The target is pyridoxamine 5'-phosphate oxidase from Pseudomonadota, or possibly one domain of it.

Target sequence: MKIHPNSSWSKDEIFNYLDQATTPIRISCTDDDGYPVICSLWFIHQDGVLWAASHRNSYIIKALKNNPKTGFEVATNEYPYHGVRGKADITLLEDSSVNILEKVITKYLQGSNKKLSNWLLSRKKDEYAIRICPISINAWDFSKRMVRD

The site includes a helical stretch bearing Leu109, Leu116, Trp119 and Leu120, which offers a hydrophobic surface with Lys115 and Arg123 alongside. Trp42 comes from a strand, and the more polar parts lie around His55 to Tyr59 and at the loop residues Asn77 and Glu78.

The binder is a 65-residue minibinder that meets this site mainly with four strands.

Starting sequence: SIVEKRILSEDAGDQRFELVLRRQNGSDDSYYYQLILVMTDANGNRFEMVIMDDVPVEEVEELLS

The predicted pose of the binder on its target:
């Protein structure tokens, strides 16, 4: 994994942001006509690798099977704007899907949405784990440029 | 046919989570259904995540019943 020389954040700051972020990851895939398509997913970060899960019949899984390359971004939805973006290789795994699904549910729902958590987990056998291995990563942070006062 | 139905809704603190079955237009005047997780935070920001595309007809019928 290569960190862009102009990155606003160090490796440790990038990893800390990815560990703490509760906004979804946005990842790209390529449709049958060759156009990029953006999907939002819940994710977790483990030692420079990003993990998500998606249903085996989802469009993102079909597209990534055909072209296992992605661009990604994890960023704030609110002012001031900052985040992490890059490009990555994708691996799709069936045998890790239950563990990854449980971890993303825990991260994003934090145990407070029992009906939703149970519903999502009832479908766990139909999930792929998406292993997102960054080739290059860059942090961008406009906080200094967006100071209001 | 049903265009959109909320399957379940839960609040967690200041956030709301909704599971929604939504109809989408297909390429030949057909349509298909998606399951979508809709998240609304305390500031009213809305985020959508597609859980499943092209939901099987049998499952659509169960969810609409």
């Amino acid at each position: 994994m290569k960190i862009h020389p102009n990155s606003s954040w160090s490796k440790d700051e990038i990893f800390n942001y990815l560990d703490q972020a509760t906004t979804p990851i946005r990842i790209s895939c390529t449709d049958d006509d060759g156009y990029p398509v953006i999907c939002s997913l819940w994710f977790i970060h483990q030692d420079g690798v990003l993990w998500a899960a998606s249903h085996r019949n989802s469009y993102i899984i079909k597209a990534l099977k055909n072209n296992p390359k992605t661009g990604f971004e994890v960023a704030t939805n609110e002012y001031p704007y900052h985040g992490v973006r890059g490009k990555a290789d994708i691996t799709l795994l069936e045998d890790s899907s239950v563990n990854i699904l449980e971890k993303v549910i825990t991260k994003y729902l934090q145990g407070s949405n029992k009906k939703l958590s149970n519903w999502l987990l009832s479908r766990k056998k139909d999930e792929y784990a998406i292993r997102i291995c960054p080739i290059s990563i860059n942090a961008w942070d406009f906080s200094k440029r967006m100071v209001r006062d | 046919s049903i265009v959109e139905k909320r399957i379940l809704s839960e609040d967690a603190g200041d956030q709301r989570f909704e599971l929604v079955l939504r109809r989408q237009n297909g390429s030949d005047d057909s349509y298909y259904y998606q399951l979508i997780l809709v998240m609304t935070d305390a500031n009213g920001n809305r985020f959508e995540m597609v859980i499943m595309d092209d939901v099987p007809v049998e499952e659509v019928e169960e969810l609409l019943s």

All structures here are predictions, and every effect on binding is computed from how a modelled interface is judged, with nothing measured. Each mutant is built on the best design so far and ranked against it, and its edits are carried forward only if it ranks higher.

## Mutant 1: L19F/F47E

L19F/F47E ranks lower than the starting design. There, binder Leu19 rests on the target's Trp119 and binder Phe47 on the target's Asn77. The mutant cannot be placed reliably, so its contacts are unknown. A ring at 19 may crowd the tryptophan, or glutamate at 47 may be a poor substitute for a flat aromatic face.

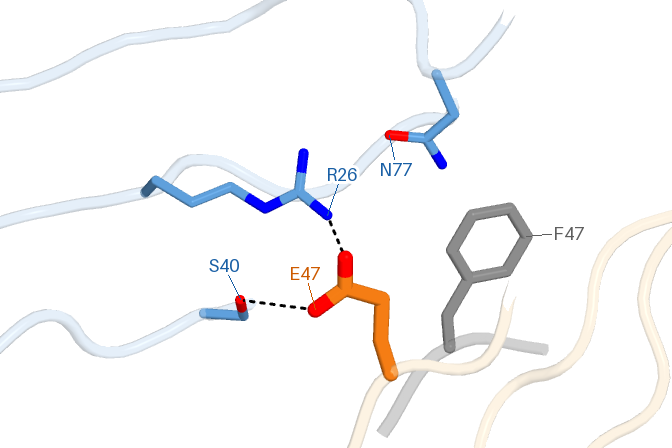
F47E near the target's Arg26, Ser40 and Asn77, with the old side chain in gray, the new one in orange and target residues in blue. These views use one predicted model apiece and draw its polar contacts as dashes; the text follows the consensus of the predictions, so the two can differ.

## Mutant 2: E10L/F47L/D53E

E10L/F47L/D53E also ranks lower. Binder Glu10 originally hydrogen-bonds to the target backbone at Lys115 and Leu116, Asp53 does the same at Tyr59, and Phe47 lies against Asn77. No dependable pose emerges for the mutant. Leucine cannot make the bonds of Glu10, and the extra carbon at 53 could displace that carboxylate, but neither effect can be separated from the loss of the ring at 47.

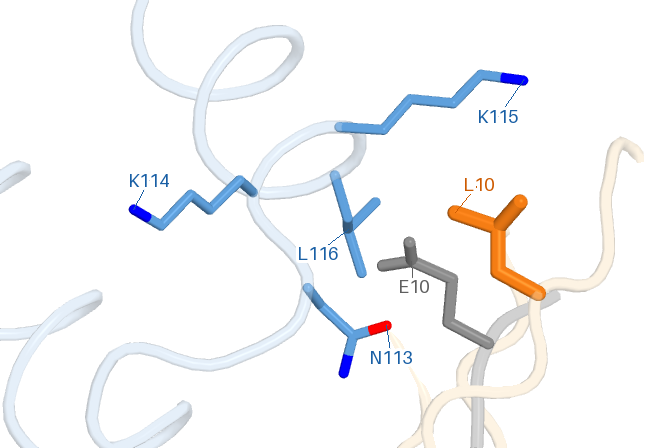
E10L beside target residues Asn113 to Leu116.

## Mutant 3: A12V/L19V

With A12V/L19V the ranking is essentially unchanged, and neither edit is kept. Binder Ala12 only grazes the target's Ser112 and Asn113, whereas valine packs against Asn113. Val19 still reaches Trp119, so a smaller aliphatic residue seems acceptable there. Binder Leu8 picks up Lys115, but Asn43 loses its hydrogen bond to Glu78 and Ile51 leaves Leu120, so gains and losses may cancel.

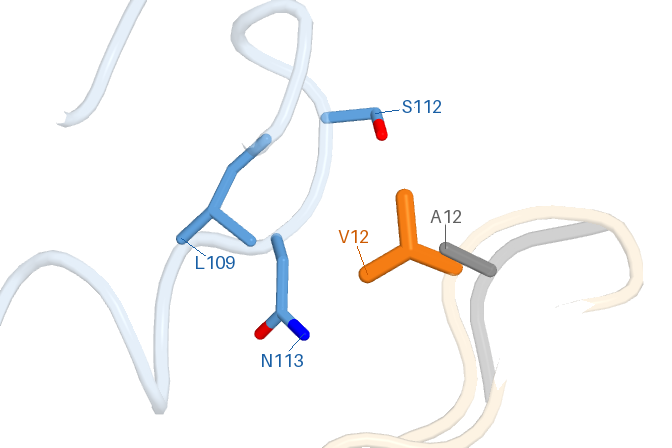
A12V with the target's Leu109, Ser112 and Asn113.

## Mutant 4: M49A/D53E

M49A/D53E ranks below the starting design. Binder Met49 stretches across the target's Ser40, Leu41 and Trp42, and alanine is probably too short to cover that surface. Glutamate at 53 again lengthens a side chain already bonded to the backbone of the target's Tyr59. With the mutant's position uncertain, either could be responsible.

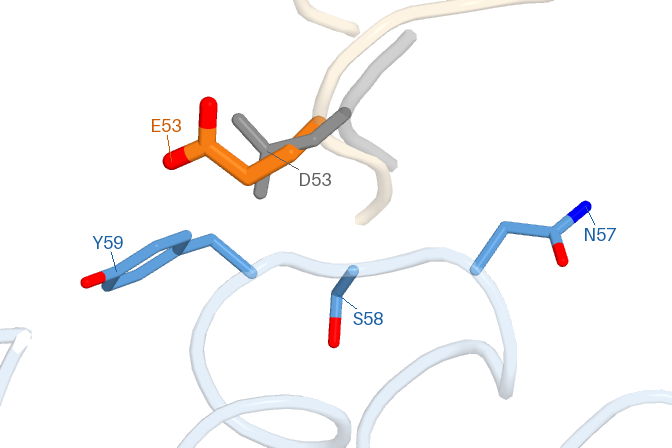
D53E next to the target's Asn57, Ser58 and Tyr59.

## Mutant 5: L35I/F47W

L35I/F47W ranks higher and becomes the best design so far. Binder Ile35 sits on the target's Trp119 just as leucine did. Trp47 keeps the phenylalanine's contact with Asn77 and extends to Thr23, Pro24 and Arg26, while binder Asn43 now packs against Glu78. The broader ring is the likelier source of the gain, since an indole stacks well on proline and the flat ends of polar side chains, though the edits are not tested apart.

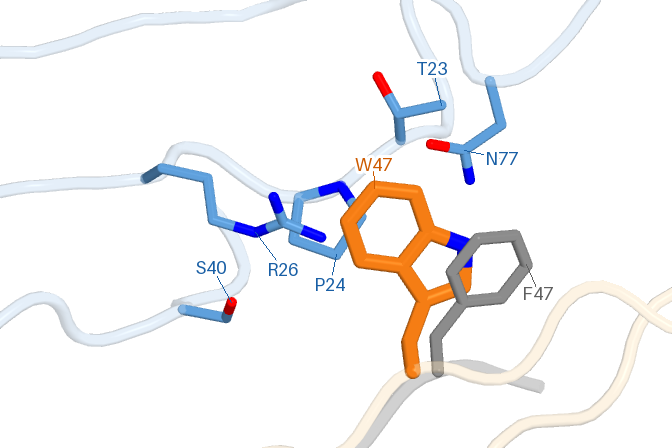
F47W among the target's Thr23, Pro24, Arg26, Ser40 and Asn77.

## Mutant 6: F17L/M49R

F17L/M49R ranks far lower. Before the edits, binder Phe17 lies against the target's Leu109, Asn113 and Leu116, and Met49 covers Ser40 to Trp42. Afterwards the complex has no trustworthy arrangement. Leucine offers less surface at 17, and arginine brings a charge to a largely nonpolar contact at 49, so both may weaken the predicted packing.

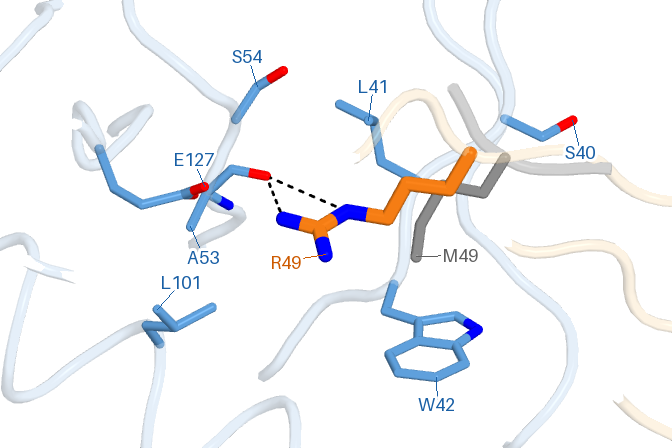
M49R with nearby target residues, including Ser40, Leu41, Trp42 and Glu127.

## Mutant 7: D11V/D53R

The ranking drops with D11V/D53R. Binder Asp11 only brushes the target's Asn113, and valine makes no lasting contact. Arg53 still leans on Tyr59 but gives up the aspartate's backbone hydrogen bond and its contact with Ser58. Binder Leu19 gains Leu116, while Asn43 stops packing on Glu78, Asn45 loses its bond to that residue and Ile51 leaves Leu120. The missing acceptor at 53 is a plausible cause.

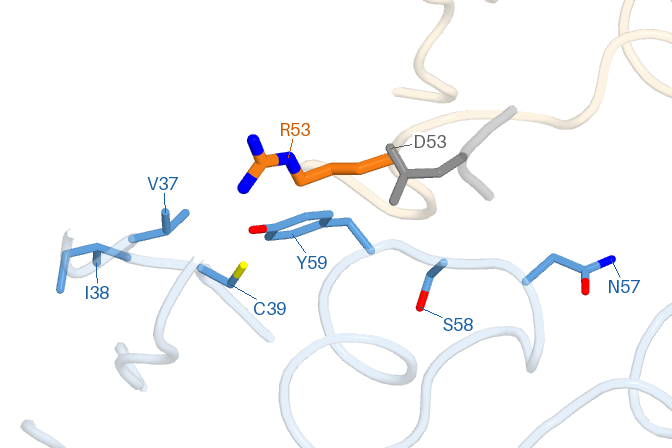
D53R near the target's Asn57, Ser58 and Tyr59.

## Mutant 8: D11T/M52E

D11T/M52E ranks higher, and both edits are carried forward. Binder Thr11 is as marginal to the target's Asn113 as aspartate was. At 52, methionine packed only against His55; glutamate keeps that contact, packs on and hydrogen-bonds to Asn57, and forms a salt bridge with Arg123. Binder Asp53 also gains a backbone-to-backbone bond with Asn57. The contacts point to Glu52, whose carboxylate suits this polar, positively charged corner.

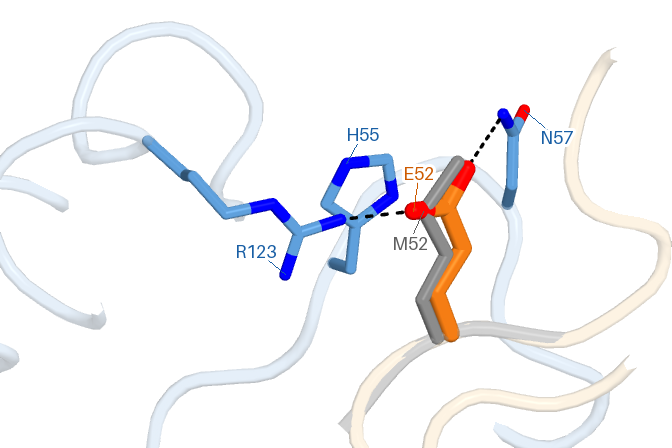
M52E with the target's His55, Asn57 and Arg123.

## Mutant 9: F17Y/D41H

F17Y/D41H ranks about level with the best design so far and is set aside. Binder Tyr17 meets the same target residues as phenylalanine: Leu109, Asn113 and Leu116. Histidine at 41 removes a negative charge close to the target's Glu78 but finds no stable partner, and binder Asn43 stops packing on Glu78. Relieving that apparent repulsion brings no net benefit in this pairing.

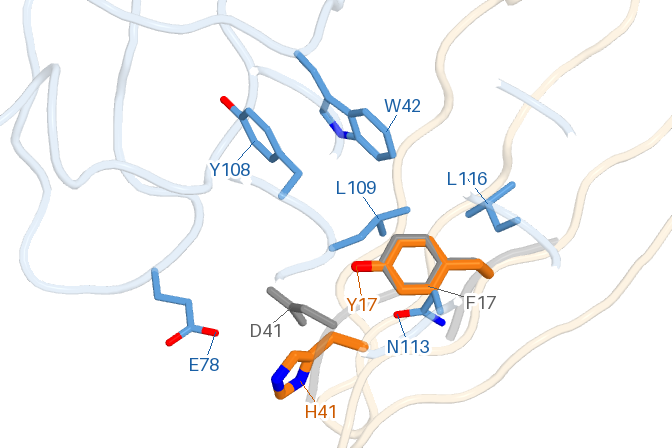
F17Y and D41H with target residues including Trp42, Glu78, Leu109, Asn113 and Leu116.

## Mutant 10: L37V/E52K

L37V/E52K ranks much lower. Binder Leu37 spans the target's Trp42 and Leu116, whereas valine hardly reaches Trp42. Lys52 retains only His55, losing Asn57 and the salt bridge to Arg123, and neighbouring Asp53 loses its backbone bond to Asn57 and its packing on Tyr59. New contacts from binder Leu8 to Lys115 and Leu19 to Leu116 do not compensate. Reversed charge and thinner hydrophobic packing probably both contribute.

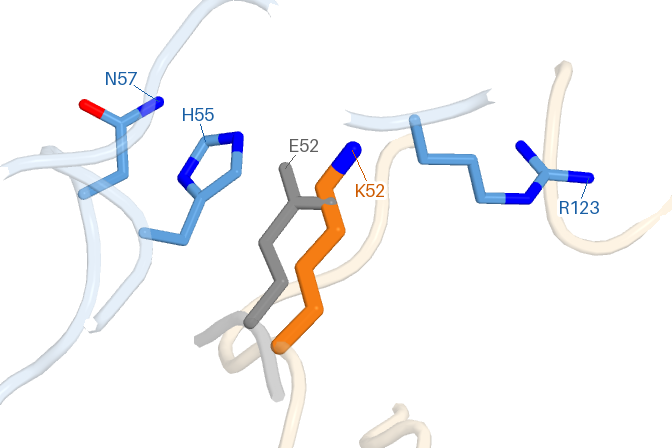
E52K facing the target's His55, Asn57 and Arg123.

## Mutant 11: L8I/A12L/N43H

L8I/A12L/N43H ranks higher and takes over as the best design so far. Binder Ile8 adds the target's Lys115 to the leucine's contacts with Leu116 and Trp119. Leu12 reaches Leu109 and Gln110, where alanine only skimmed Ser112 and Asn113. His43 packs against Glu78 without the asparagine's hydrogen bond, and binder Phe17 lets go of Asn113. Wider nonpolar coverage by the first strand could explain the gain, although no single edit can claim it.

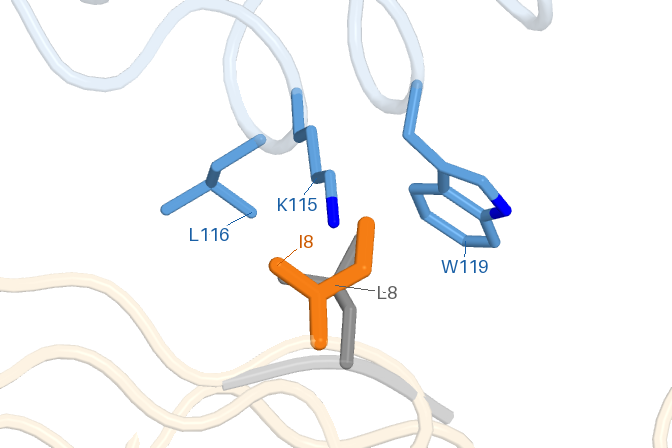
L8I against the target's Lys115, Leu116 and Trp119.

## Mutant 12: L19F/I51M

L19F/I51M falls far down the ranking. In the best design so far, binder Leu19 and Ile51 both touch the target's Trp119, and Leu19 also meets Leu116. The mutant has no reliable pose. Both replacements are hydrophobic, so the difficulty may be shape: a rigid ring and a longer chain arrive around the same tryptophan.

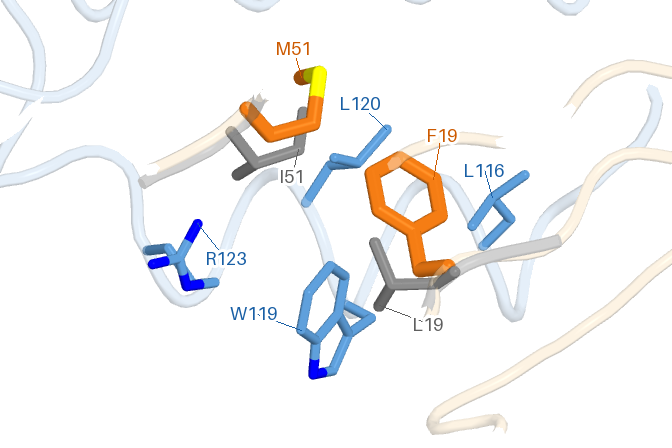
L19F and I51M around the target's Leu116, Trp119, Leu120 and Arg123.

## Mutant 13: E52R/E59A

E52R/E59A ranks far lower too. Binder Glu52 and the helix residue Glu59 each form a salt bridge with the target's Arg123, and these edits remove both carboxylates while adding a positive charge. The prediction does not settle on a pose, but lost charge complementarity is a natural explanation and agrees with the lysine mutant at 52.

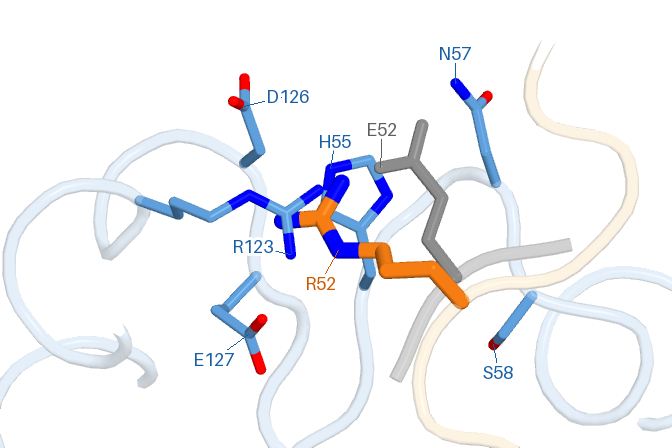
E52R, laid onto the earlier design's pose, near the target's His55, Asn57, Arg123, Asp126 and Glu127.

## Mutant 14: L19W/E52Q/D53N

A large fall in rank follows L19W/E52Q/D53N. Binder Leu19 fitted against the target's Leu116 and Trp119, while Glu52 and Asp53 bonded to Asn57, Tyr59 and Arg123 between them. The mutant's placement is too uncertain to read. The amides preserve size but lack the charge for a salt bridge and accept hydrogen bonds less strongly; tryptophan at 19 may also be too bulky.

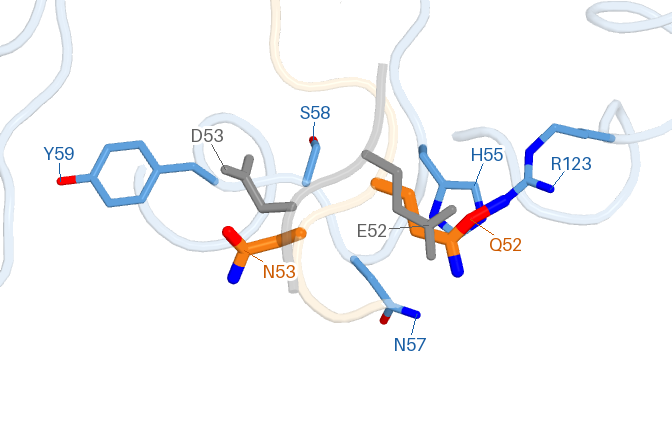
E52Q and D53N with the target's His55, Asn57, Ser58, Tyr59 and Arg123.

## Mutant 15: N45H/I51F

N45H/I51F ranks far below the best design so far. Binder Asn45 packs on the target's Asn77 and hydrogen-bonds to Glu78, but histidine scarcely meets either, although binder His43 gains a bond to Glu78. Phe51 contacts Leu120 in place of the isoleucine's Trp119. Both rings may fit poorly, yet these modest contact changes do not fully explain so large a drop.

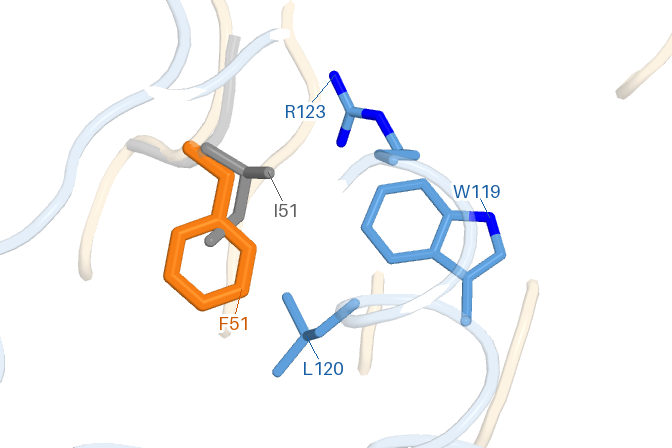
I51F beside the target's Trp119, Leu120 and Arg123.

## Mutant 16: L12N/E52S

L12N/E52S ranks lower. Binder Asn12 touches the target's Ser112, abandoning the leucine's contacts with Leu109 and Gln110. Ser52 keeps His55 and hydrogen-bonds to Arg123, but loses Asn57 and cannot form a salt bridge. Binder Phe17 also trades Trp42 for Asn113. The mutant seems to sacrifice nonpolar cover at one position and reach and charge at the other.

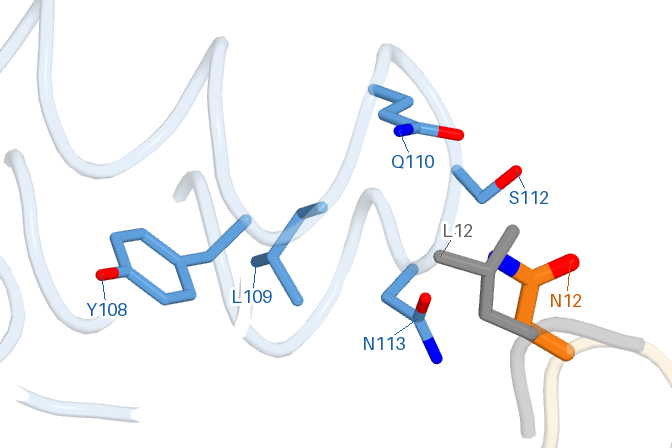
L12N near target residues Tyr108, Leu109, Gln110, Ser112 and Asn113.

## Mutant 17: E10K/M49A/E59K

E10K/M49A/E59K ranks a long way lower. Binder Glu10 had been bonded to the target's Asn113 and the backbone of Lys115 and Leu116, Met49 packed on Leu41 and Trp42, and Glu59 paired with Arg123. No convincing pose remains. The lysines cannot accept those bonds and may be repelled by Lys115 and Arg123, while alanine removes packing surface.

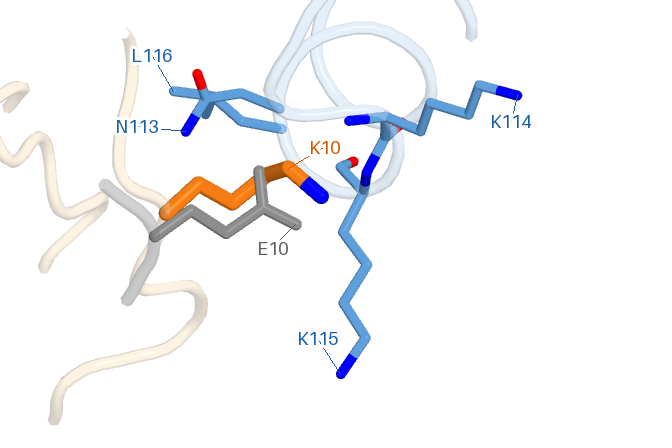
E10K, laid onto the earlier design's pose, beside target residues Asn113 to Leu116.

## Mutant 18: I8V/E10D/T11I

I8V/E10D/T11I ranks lower. Binder Val8 keeps the isoleucine's target partners. Asp10 still bonds to the backbone of Leu116, but loses the glutamate's bonds to Asn113 and the Lys115 backbone. Ile11 loses the threonine's backbone bond to Asn113. Binder Ile7 gains Trp119, and Ile51 moves from Trp119 to Leu120. The thinner hydrogen bonding suggests that length matters at 10 as well as charge.

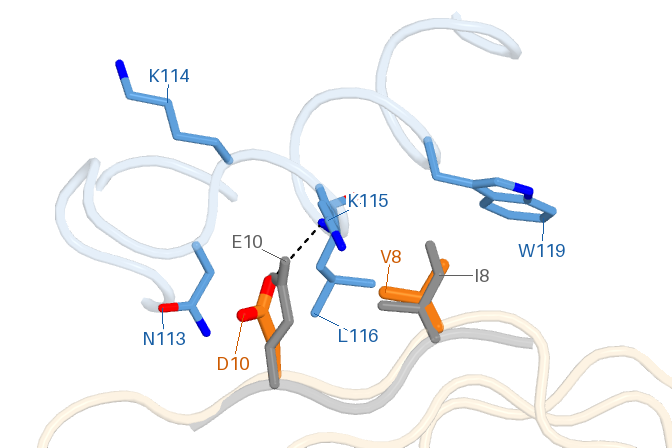
E10D and I8V with the target's Asn113 to Leu116 and Trp119.

## What the predictions favor

The best design overall is mutant 11, which combines L35I/F47W, D11T/M52E and L8I/A12L/N43H. It ranks far higher than the start, and its modelled interface is confident.

Final sequence: SIVEKRIISETLGDQRFELVLRRQNGSDDSYYYQIILVMTDAHGNRWEMVIEDDVPVEEVEELLS

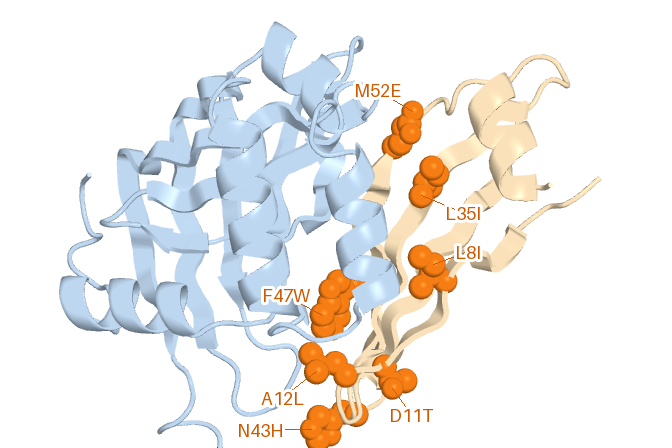
The final complex, with the target in pale blue, the binder in pale orange and side chains that differ from the start as orange spheres.

Because the edits come in groups, the preferences at individual positions are inferences. The predictions favor aliphatic side chains at binder positions 8, 19, 35 and 51 around the target's Trp119; valine is tolerated at 19, but every mutant with a ring at 19 or 51 ranks lower. They also favor leucine at 12 against Leu109, an aromatic at 17, and Leu37, Met39 and Met49 over Trp42, although 39 is never varied. A broad ring at 47 suits Pro24 and Asn77, with Asn45 bonding to Glu78 nearby.

Around this packing, the predictions favor carboxylates of the right length: Glu10 for the target backbone at Lys115 and Leu116, Asp53 for the backbone at Tyr59, Glu52 for Asn57 and Arg123, and Glu59 for Arg123. The changes to avoid are positive charge or loss of the acid at those positions, a different length at 10 or 53, and shorter side chains at 37 or 49.